# Nanobody design against an AP2 domain-containing protein

The surface under review combines a short helix, the residues flanking it and the nearby N-terminal segment of an AP2 domain-containing protein from the Rhizobium/Agrobacterium group. All structures and binding effects described here are computed, not measured.

Target: MISFDYTDGAGVYAGKATRGRSGLRYRRFETAAEALRFAVEDMPGAQQRGSLLEVNEARFDHNQIRALYDAPDYPLSRRSK

Starting nanobody: AVQLQASGGGFVQPGGSLRLSCAASGFTFGLIVMGWFRQAPGKEREFVSYINLITGGTYYEDSVKGRFTISRDNSKNTVYLQMNSLRAEDTATYYCAADSSGDLRGGGNVYWGQGTQVTVSS

Computed backbone of the complex, before any changes:
Amino acid sequence: MISFDYTDGAGVYAGKATRGRSGLRYRRFETAAEALRFAVEDMPGAQQRGSLLEVNEARFDHNQIRALYDAPDYPLSRRSK
Amino acid sequence: AVQLQASGGGFVQPGGSLRLSCAASGFTFGLIVMGWFRQAPGKEREFVSYINLITGGTYYEDSVKGRFTISRDNSKNTVYLQMNSLRAEDTATYYCAADSSGDLRGGGNVYWGQGTQVTVSS
């Protein structure tokens, strides 16, 4: 069963960027909410399309990341335009 | 594509209860939110409730809060709307919706099911 709380620890795997192969690939966050905000608000758009969120061994693609970030139960303030 | 099958409607007296079901099939990968809308004759379709399929977070329109409960099964392919303390004004066609964008605002990838009729009458 795939589920998580927004307070669970999470990581973000960045998609293929225009930078080289040794560019940022993975970042760990204390909460999924923070990971989602980073993936949507802070990552360059080129990295977003190939990105993955990892929570409790479950993986979510960029569409799911966007949807989880946009969900009404998302707990953090959004800066997104 | 995603197909949604809503069921569980019927006739019930005021104060009664009904449980609606919405089963999703097809390409259900990526669905984050499912929910219910309703439309009475001569009125605009209105939001009723939805659930975040990943977190279990729920949200309700004020007029149904405390009387309706949305839930999901373990597969997250089926959601339920338990409707208690039904009133005549709850009479409507109830529509299930699913969305991969997370907000059900009608942007992007909103999928709609066929309606199921709920009639609350003495």
């Amino acid at each position: 069963m795939i589920s998580f709380d927004y307070t669970d620890g999470a990581g973000v795997y960045a998609g293929k960027a225009t930078r080289g192969r040794s560019g940022l690939r993975y970042r760990r966050f204390e909460t999924a909410a923070e990971a989602l905000r980073f993936a949507v608000e802070d990552m360059p758009g080129a990295q977003q399309r190939g990105s993955l969120l990892e929570v409790n061994e479950a993986r979510f693609d960029h569409n799911q990341i966007r949807a989880l970030y946009d969900a009404p139960d998302y707990p953090l303030s959004r800066r997104s335009k | 594509a995603v197909q949604l099958q809503a069921s569980g409607g019927g006739f019930v007296q005021p104060g009664g209860s009904l449980r609606l079901s919405c089963a999703a099939s097809g390409f259900t990968f990526g669905l984050i939110v499912m929910g219910w809308f309703r439309q009475a004759p001569g009125k605009e379709r209105e939001f009723v409730s939805y659930i975040n399929l990943i977190t279990g977070g729920t949200y309700y329109e004020d007029s149904v809060k405390g009387r309706f409960t949305i839930s999901r099964d373990n597969s997250k392919n089926t959601v339920y709307l338990q409707m208690n303390s039904l009133r005549a004004e709850d009479t409507a066609t109830y529509y299930c919706a699913a969305d991969s964008s997370g907000d059900l605002r009608g942007g992007g990838n909103v999928y709609w099911g066929q309606g199921t009729q709920v009639t609350v009458s003495s």

On the target, the N-terminal segment includes F4 and Y6, the helix carries Q64, A67, L68 and D70, and the following loop holds A71, P72 and D73. Numbering is sequential along each chain, not by an antibody scheme. Each round mutates the baseline, the best binder so far, beginning with a nanobody that has no reliable placement on the target.

## Round 1: I to L at position 32, S to R at position 101

With both mutations in place, predicted binding falls. Neither version docks convincingly, so contacts cannot explain the cost of these CDR1 and CDR3 changes. Both are dropped.

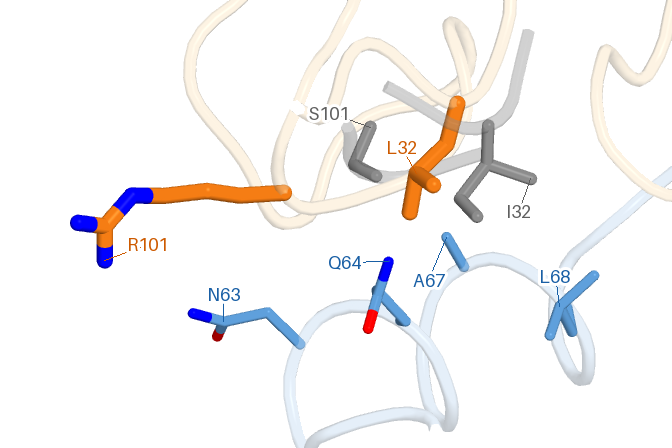
Binder L32 and R101 near target Q64, A67 and L68, with old side chains gray, new ones orange and target residues blue. These views use one predicted model apiece and draw its polar contacts as dashes; the description keeps to bonds found in a majority of the models.

## Round 2: T to L at position 55

As a result of this CDR2 mutation, predicted affinity decreases. Leucine removes a hydroxyl and adds bulk, but without a dependable pose the cause remains open. The baseline stands.

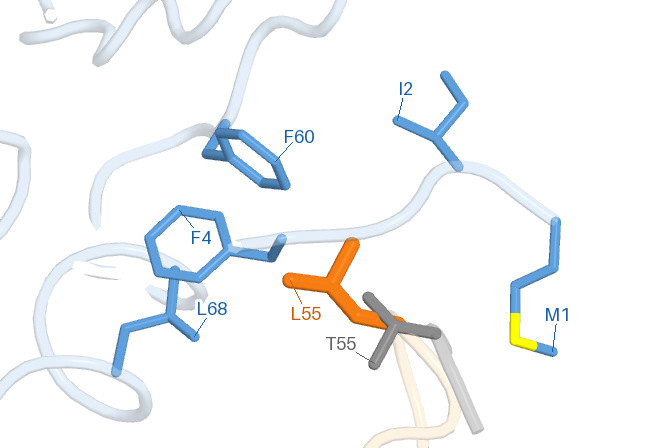
T to L at position 55 near target I2, F4 and F60, with the old binder laid onto the new pose.

## Round 3: F to S at position 29

When serine is introduced here, modelled binding is improved. The binder now adopts a defined pose, with S29 in CDR1 grazing target D61 and Q64. A small hydroxyl side chain plausibly suits these polar neighbors better than a phenyl ring. S29 joins the baseline.

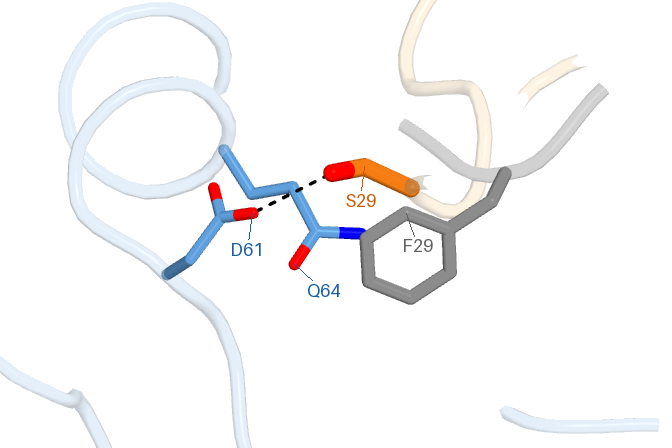
F to S at position 29 beside target D61 and Q64.

## Round 4: I to T at position 32, Y to D at position 50

With this pair in place, predicted binding falls sharply. In the baseline, binder I32 rests against target Q64, A67 and L68, and binder Y50 against target P72. The variant has no clear placement. Both mutations shed nonpolar surface, and aspartate may repel target D73. Neither is kept.

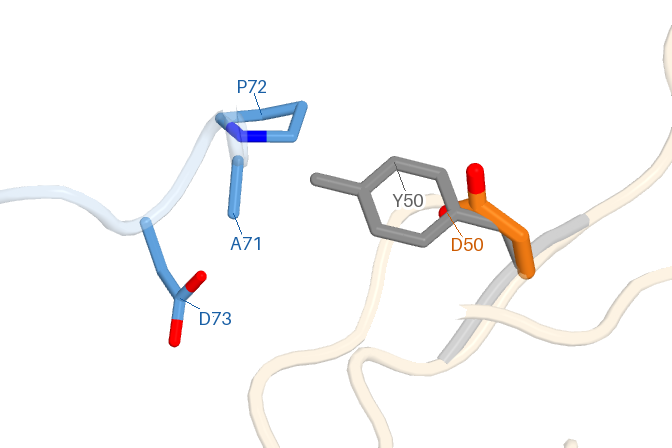
Y to D at position 50 near target P72 and D73, with the variant laid onto the earlier pose.

## Round 5: I to L at position 32, G to T at position 102

These mutations greatly decrease computed affinity, and both are discarded. The pose becomes uncertain. Leucine's different branching may fit the helix poorly, or threonine may crowd the spot where binder G102 skims target A67 and D70 through P72.

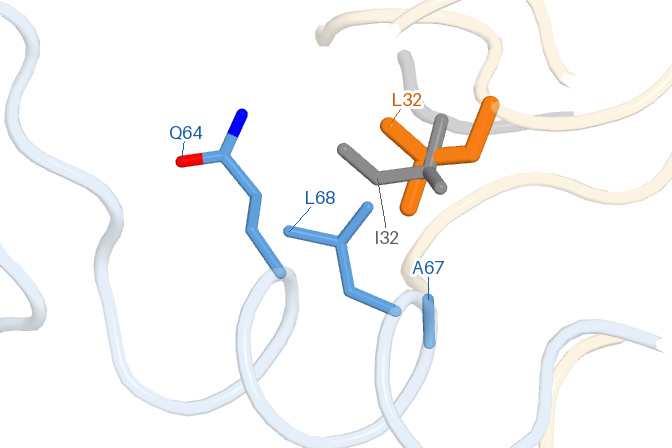
I to L at position 32 beside target Q64, A67 and L68.

## Round 6: G to S at position 30

When this serine enters the baseline, predicted binding is essentially unchanged. A backbone hydrogen bond from binder G30 to target Q64 gives way to a light touch, apparently at little cost. The baseline keeps glycine.

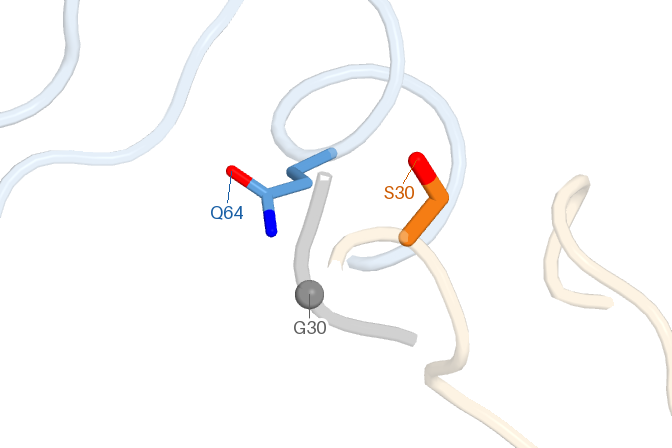
G to S at position 30 beside target Q64.

## Round 7: I to M at position 54

With methionine in place, modelled binding falls. Binder I54 nestles among target S3, F4, F60 and L68, and its backbone hydrogen-bonds to that of F4. The variant has no settled pose, suggesting that hydrophobicity alone is insufficient here. I54 stays.

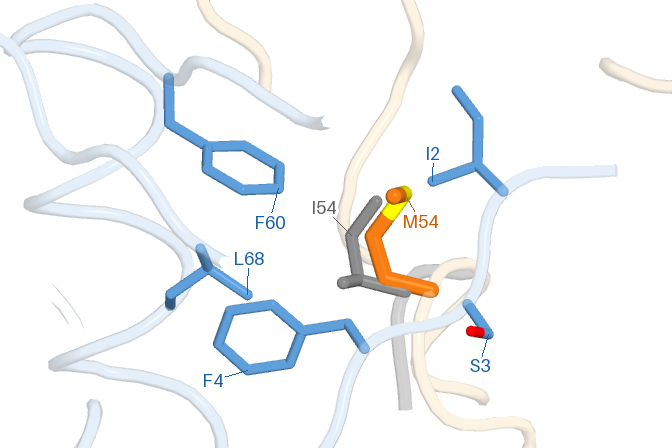
I to M at position 54 among target F4, F60 and L68.

## Round 8: Y to W at position 50, N to G at position 52

As a result of this pair, expected affinity decreases steeply. Docking becomes unreliable. Glycine removes the binder N52 amide, the likely source of hydrogen bonds to target Y6 and D73, while tryptophan may be too large beside target P72. Either could be responsible, and both are dropped.

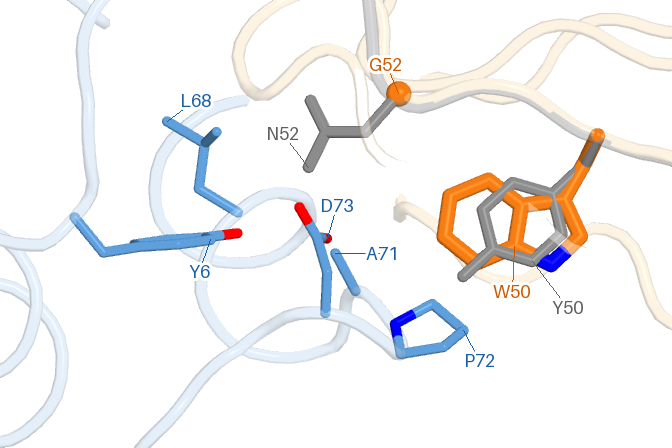
Binder W50 and G52 near target Y6, P72 and D73, with the variant laid onto the earlier pose.

## Round 9: G to A at position 30, I to L at position 54

When both are introduced, predicted binding is greatly weakened, so the baseline stands. No clear pose remains. Since binder position 30 tolerates serine, suspicion leans toward leucine's fit against target F4 and L68, though neither mutation is tested alone.

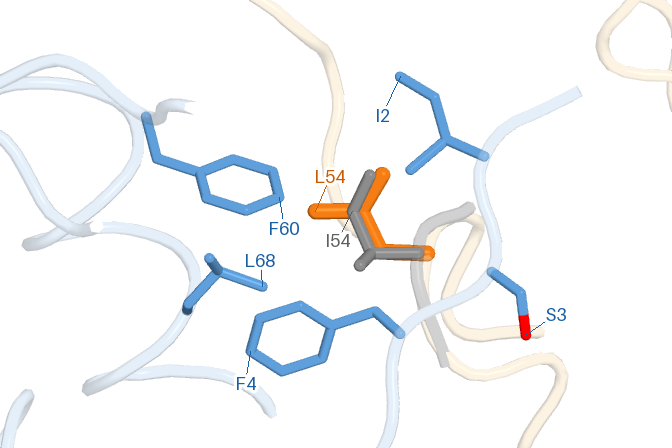
I to L at position 54 among target F4, F60 and L68.

## Round 10: G to K at position 57, Y to I at position 59

With these CDR2 mutations in place, computed binding rises. Binder K57 lies against target D73, which glycine only brushes, and binder I59 meets target P72, whereas tyrosine makes no lasting contact. Binder Y50 also gains a hydrogen bond to target D73. Charge attraction and nonpolar contact with the proline ring may both contribute. Both mutations carry forward.

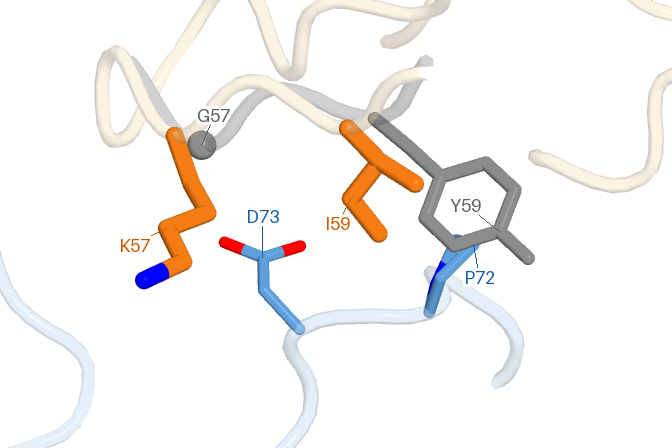
Mutations to binder K57 and I59 beside target P72 and D73.

## Round 11: I to P at position 32

As a result of this mutation, predicted affinity decreases sharply. The pose that sets binder I32 against the target helix is no longer assured. Proline offers less reach and restricts the backbone, possibly distorting CDR1. Isoleucine stays.

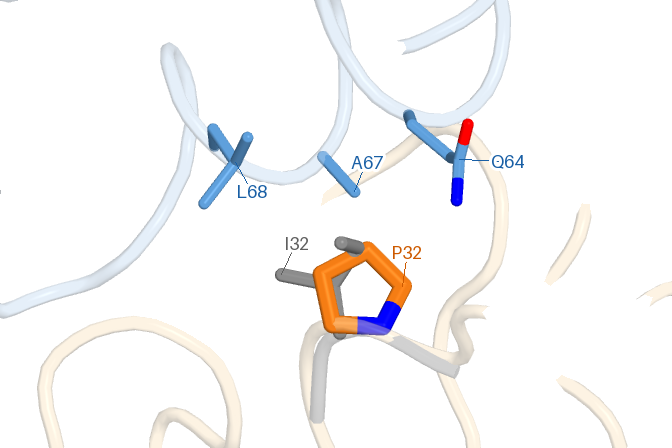
I to P at position 32 beside target Q64, A67 and L68.

## Round 12: I to Y at position 54

When tyrosine is introduced, modelled binding is severely weakened. Placement becomes doubtful, perhaps because the ring cannot fit where isoleucine sits among target F4, F60 and L68. Together with the methionine result, this suggests a site selective for shape. The baseline is unchanged.

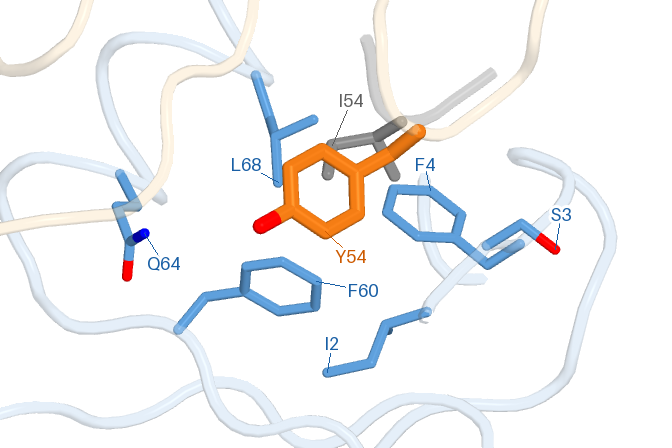
I to Y at position 54 among target F4, F60 and L68.

## Round 13: T to D at position 55

With aspartate in place, predicted binding falls steeply. Binder T55 leans on target Y6 and hydrogen-bonds to target D73, while the variant lacks a credible pose. Aspartate may repel D73, and like leucine it has no hydroxyl to donate that bond. T55 stays.

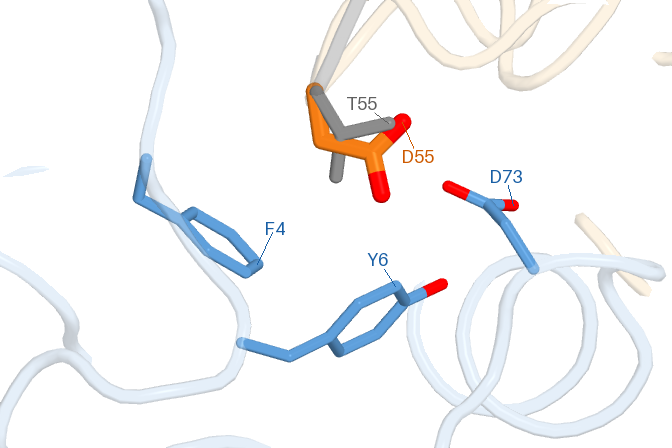
T to D at position 55 near target Y6 and D73, with the variant laid onto the earlier pose.

## Round 14: I to L at position 54, T to R at position 55

Together these mutations greatly decrease expected affinity, and neither is kept. The pose is unresolved. Both disturb residues that hold the target's N-terminal segment, and any attraction between arginine and target D73 apparently fails to compensate.

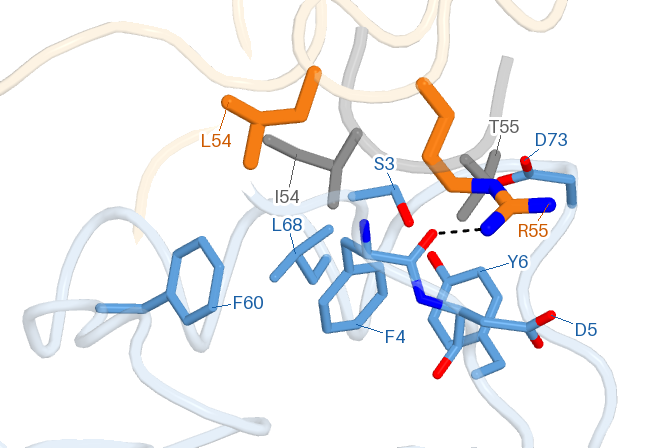
Mutations to binder L54 and R55 near target F4, Y6 and D73.

## Round 15: G to Y at position 102

When tyrosine enters CDR3, predicted binding is improved, and Y102 joins the baseline. Glancing contacts with target A67 and D70 through P72 become equally light ones with R66 and D70, which does little to explain the gain.

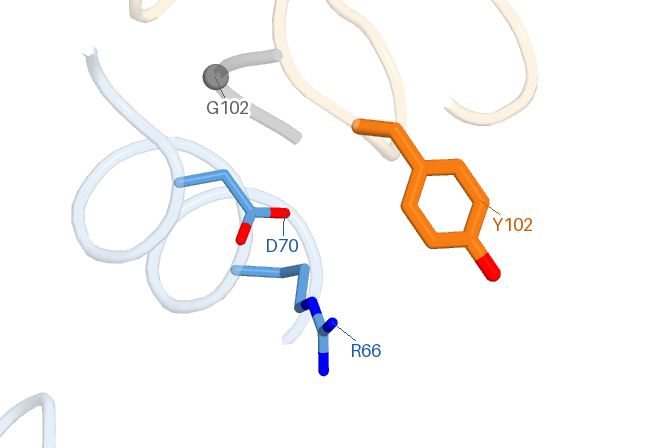
G to Y at position 102 near target R66 and D70, with the old binder laid onto the new pose.

## Round 16: G to S at position 30, D to N at position 99

With both in place, computed binding rises, and both are kept. Binder S30 retains the backbone hydrogen bond to target Q64, while binder N99 firms up a faint contact with target A67. Elsewhere, the binder's G107 and G108 backbones gain hydrogen bonds to target D70, its I59 reaches target D73, and its N74 leaves target M1.

Removing a negative charge may let CDR3 approach this acidic surface. Serine's neutral result on an earlier baseline points toward N99, but that mutation is never tested alone.

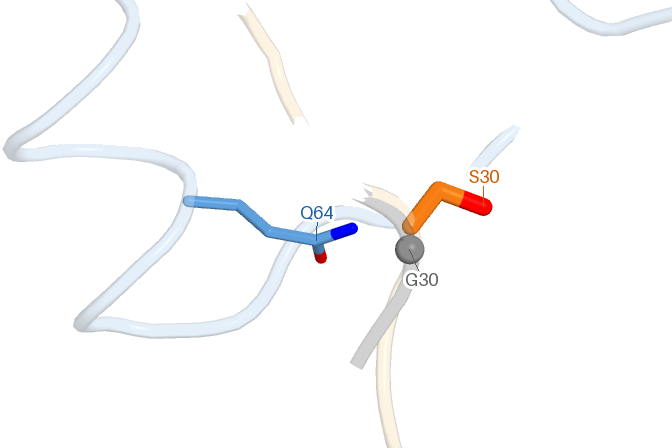
G to S at position 30 beside target Q64.

## The resulting design and the target's preferences

The best design overall: AVQLQASGGGFVQPGGSLRLSCAASGFTSSLIVMGWFRQAPGKEREFVSYINLITGKTIYEDSVKGRFTISRDNSKNTVYLQMNSLRAEDTATYYCAANSSYDLRGGGNVYWGQGTQVTVSS

It carries the new residues S29, S30, K57, I59, N99 and Y102 and is predicted to bind far better than the start, with moderate confidence in the interface.

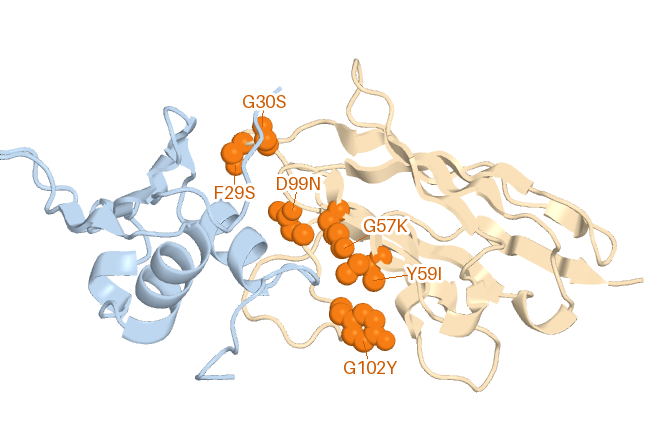
The whole complex, with the target pale blue, the binder pale orange and side chains that differ from the start as orange spheres.

The predictions favor two isoleucine anchors on the binder: I32 against the target helix, and I54 against target F4 and L68, with a backbone hydrogen bond to F4. Around target D73, they favor hydrogen-bond donors at binder N52 and T55, with positive K57 nearby. Target P72 is covered by aromatic or aliphatic side chains, namely binder Y50, I59 and, in the final model, Y102.

Toward the helix, neutral polar residues appear to suit: binder S29 ends up hydrogen-bonded to target D61, and binder N99 sits on target A67 while the CDR3 backbone engages target D70. The predictions argue against reshaping either anchor, giving up the hydroxyl at binder position 55, or placing acidic side chains near target D73.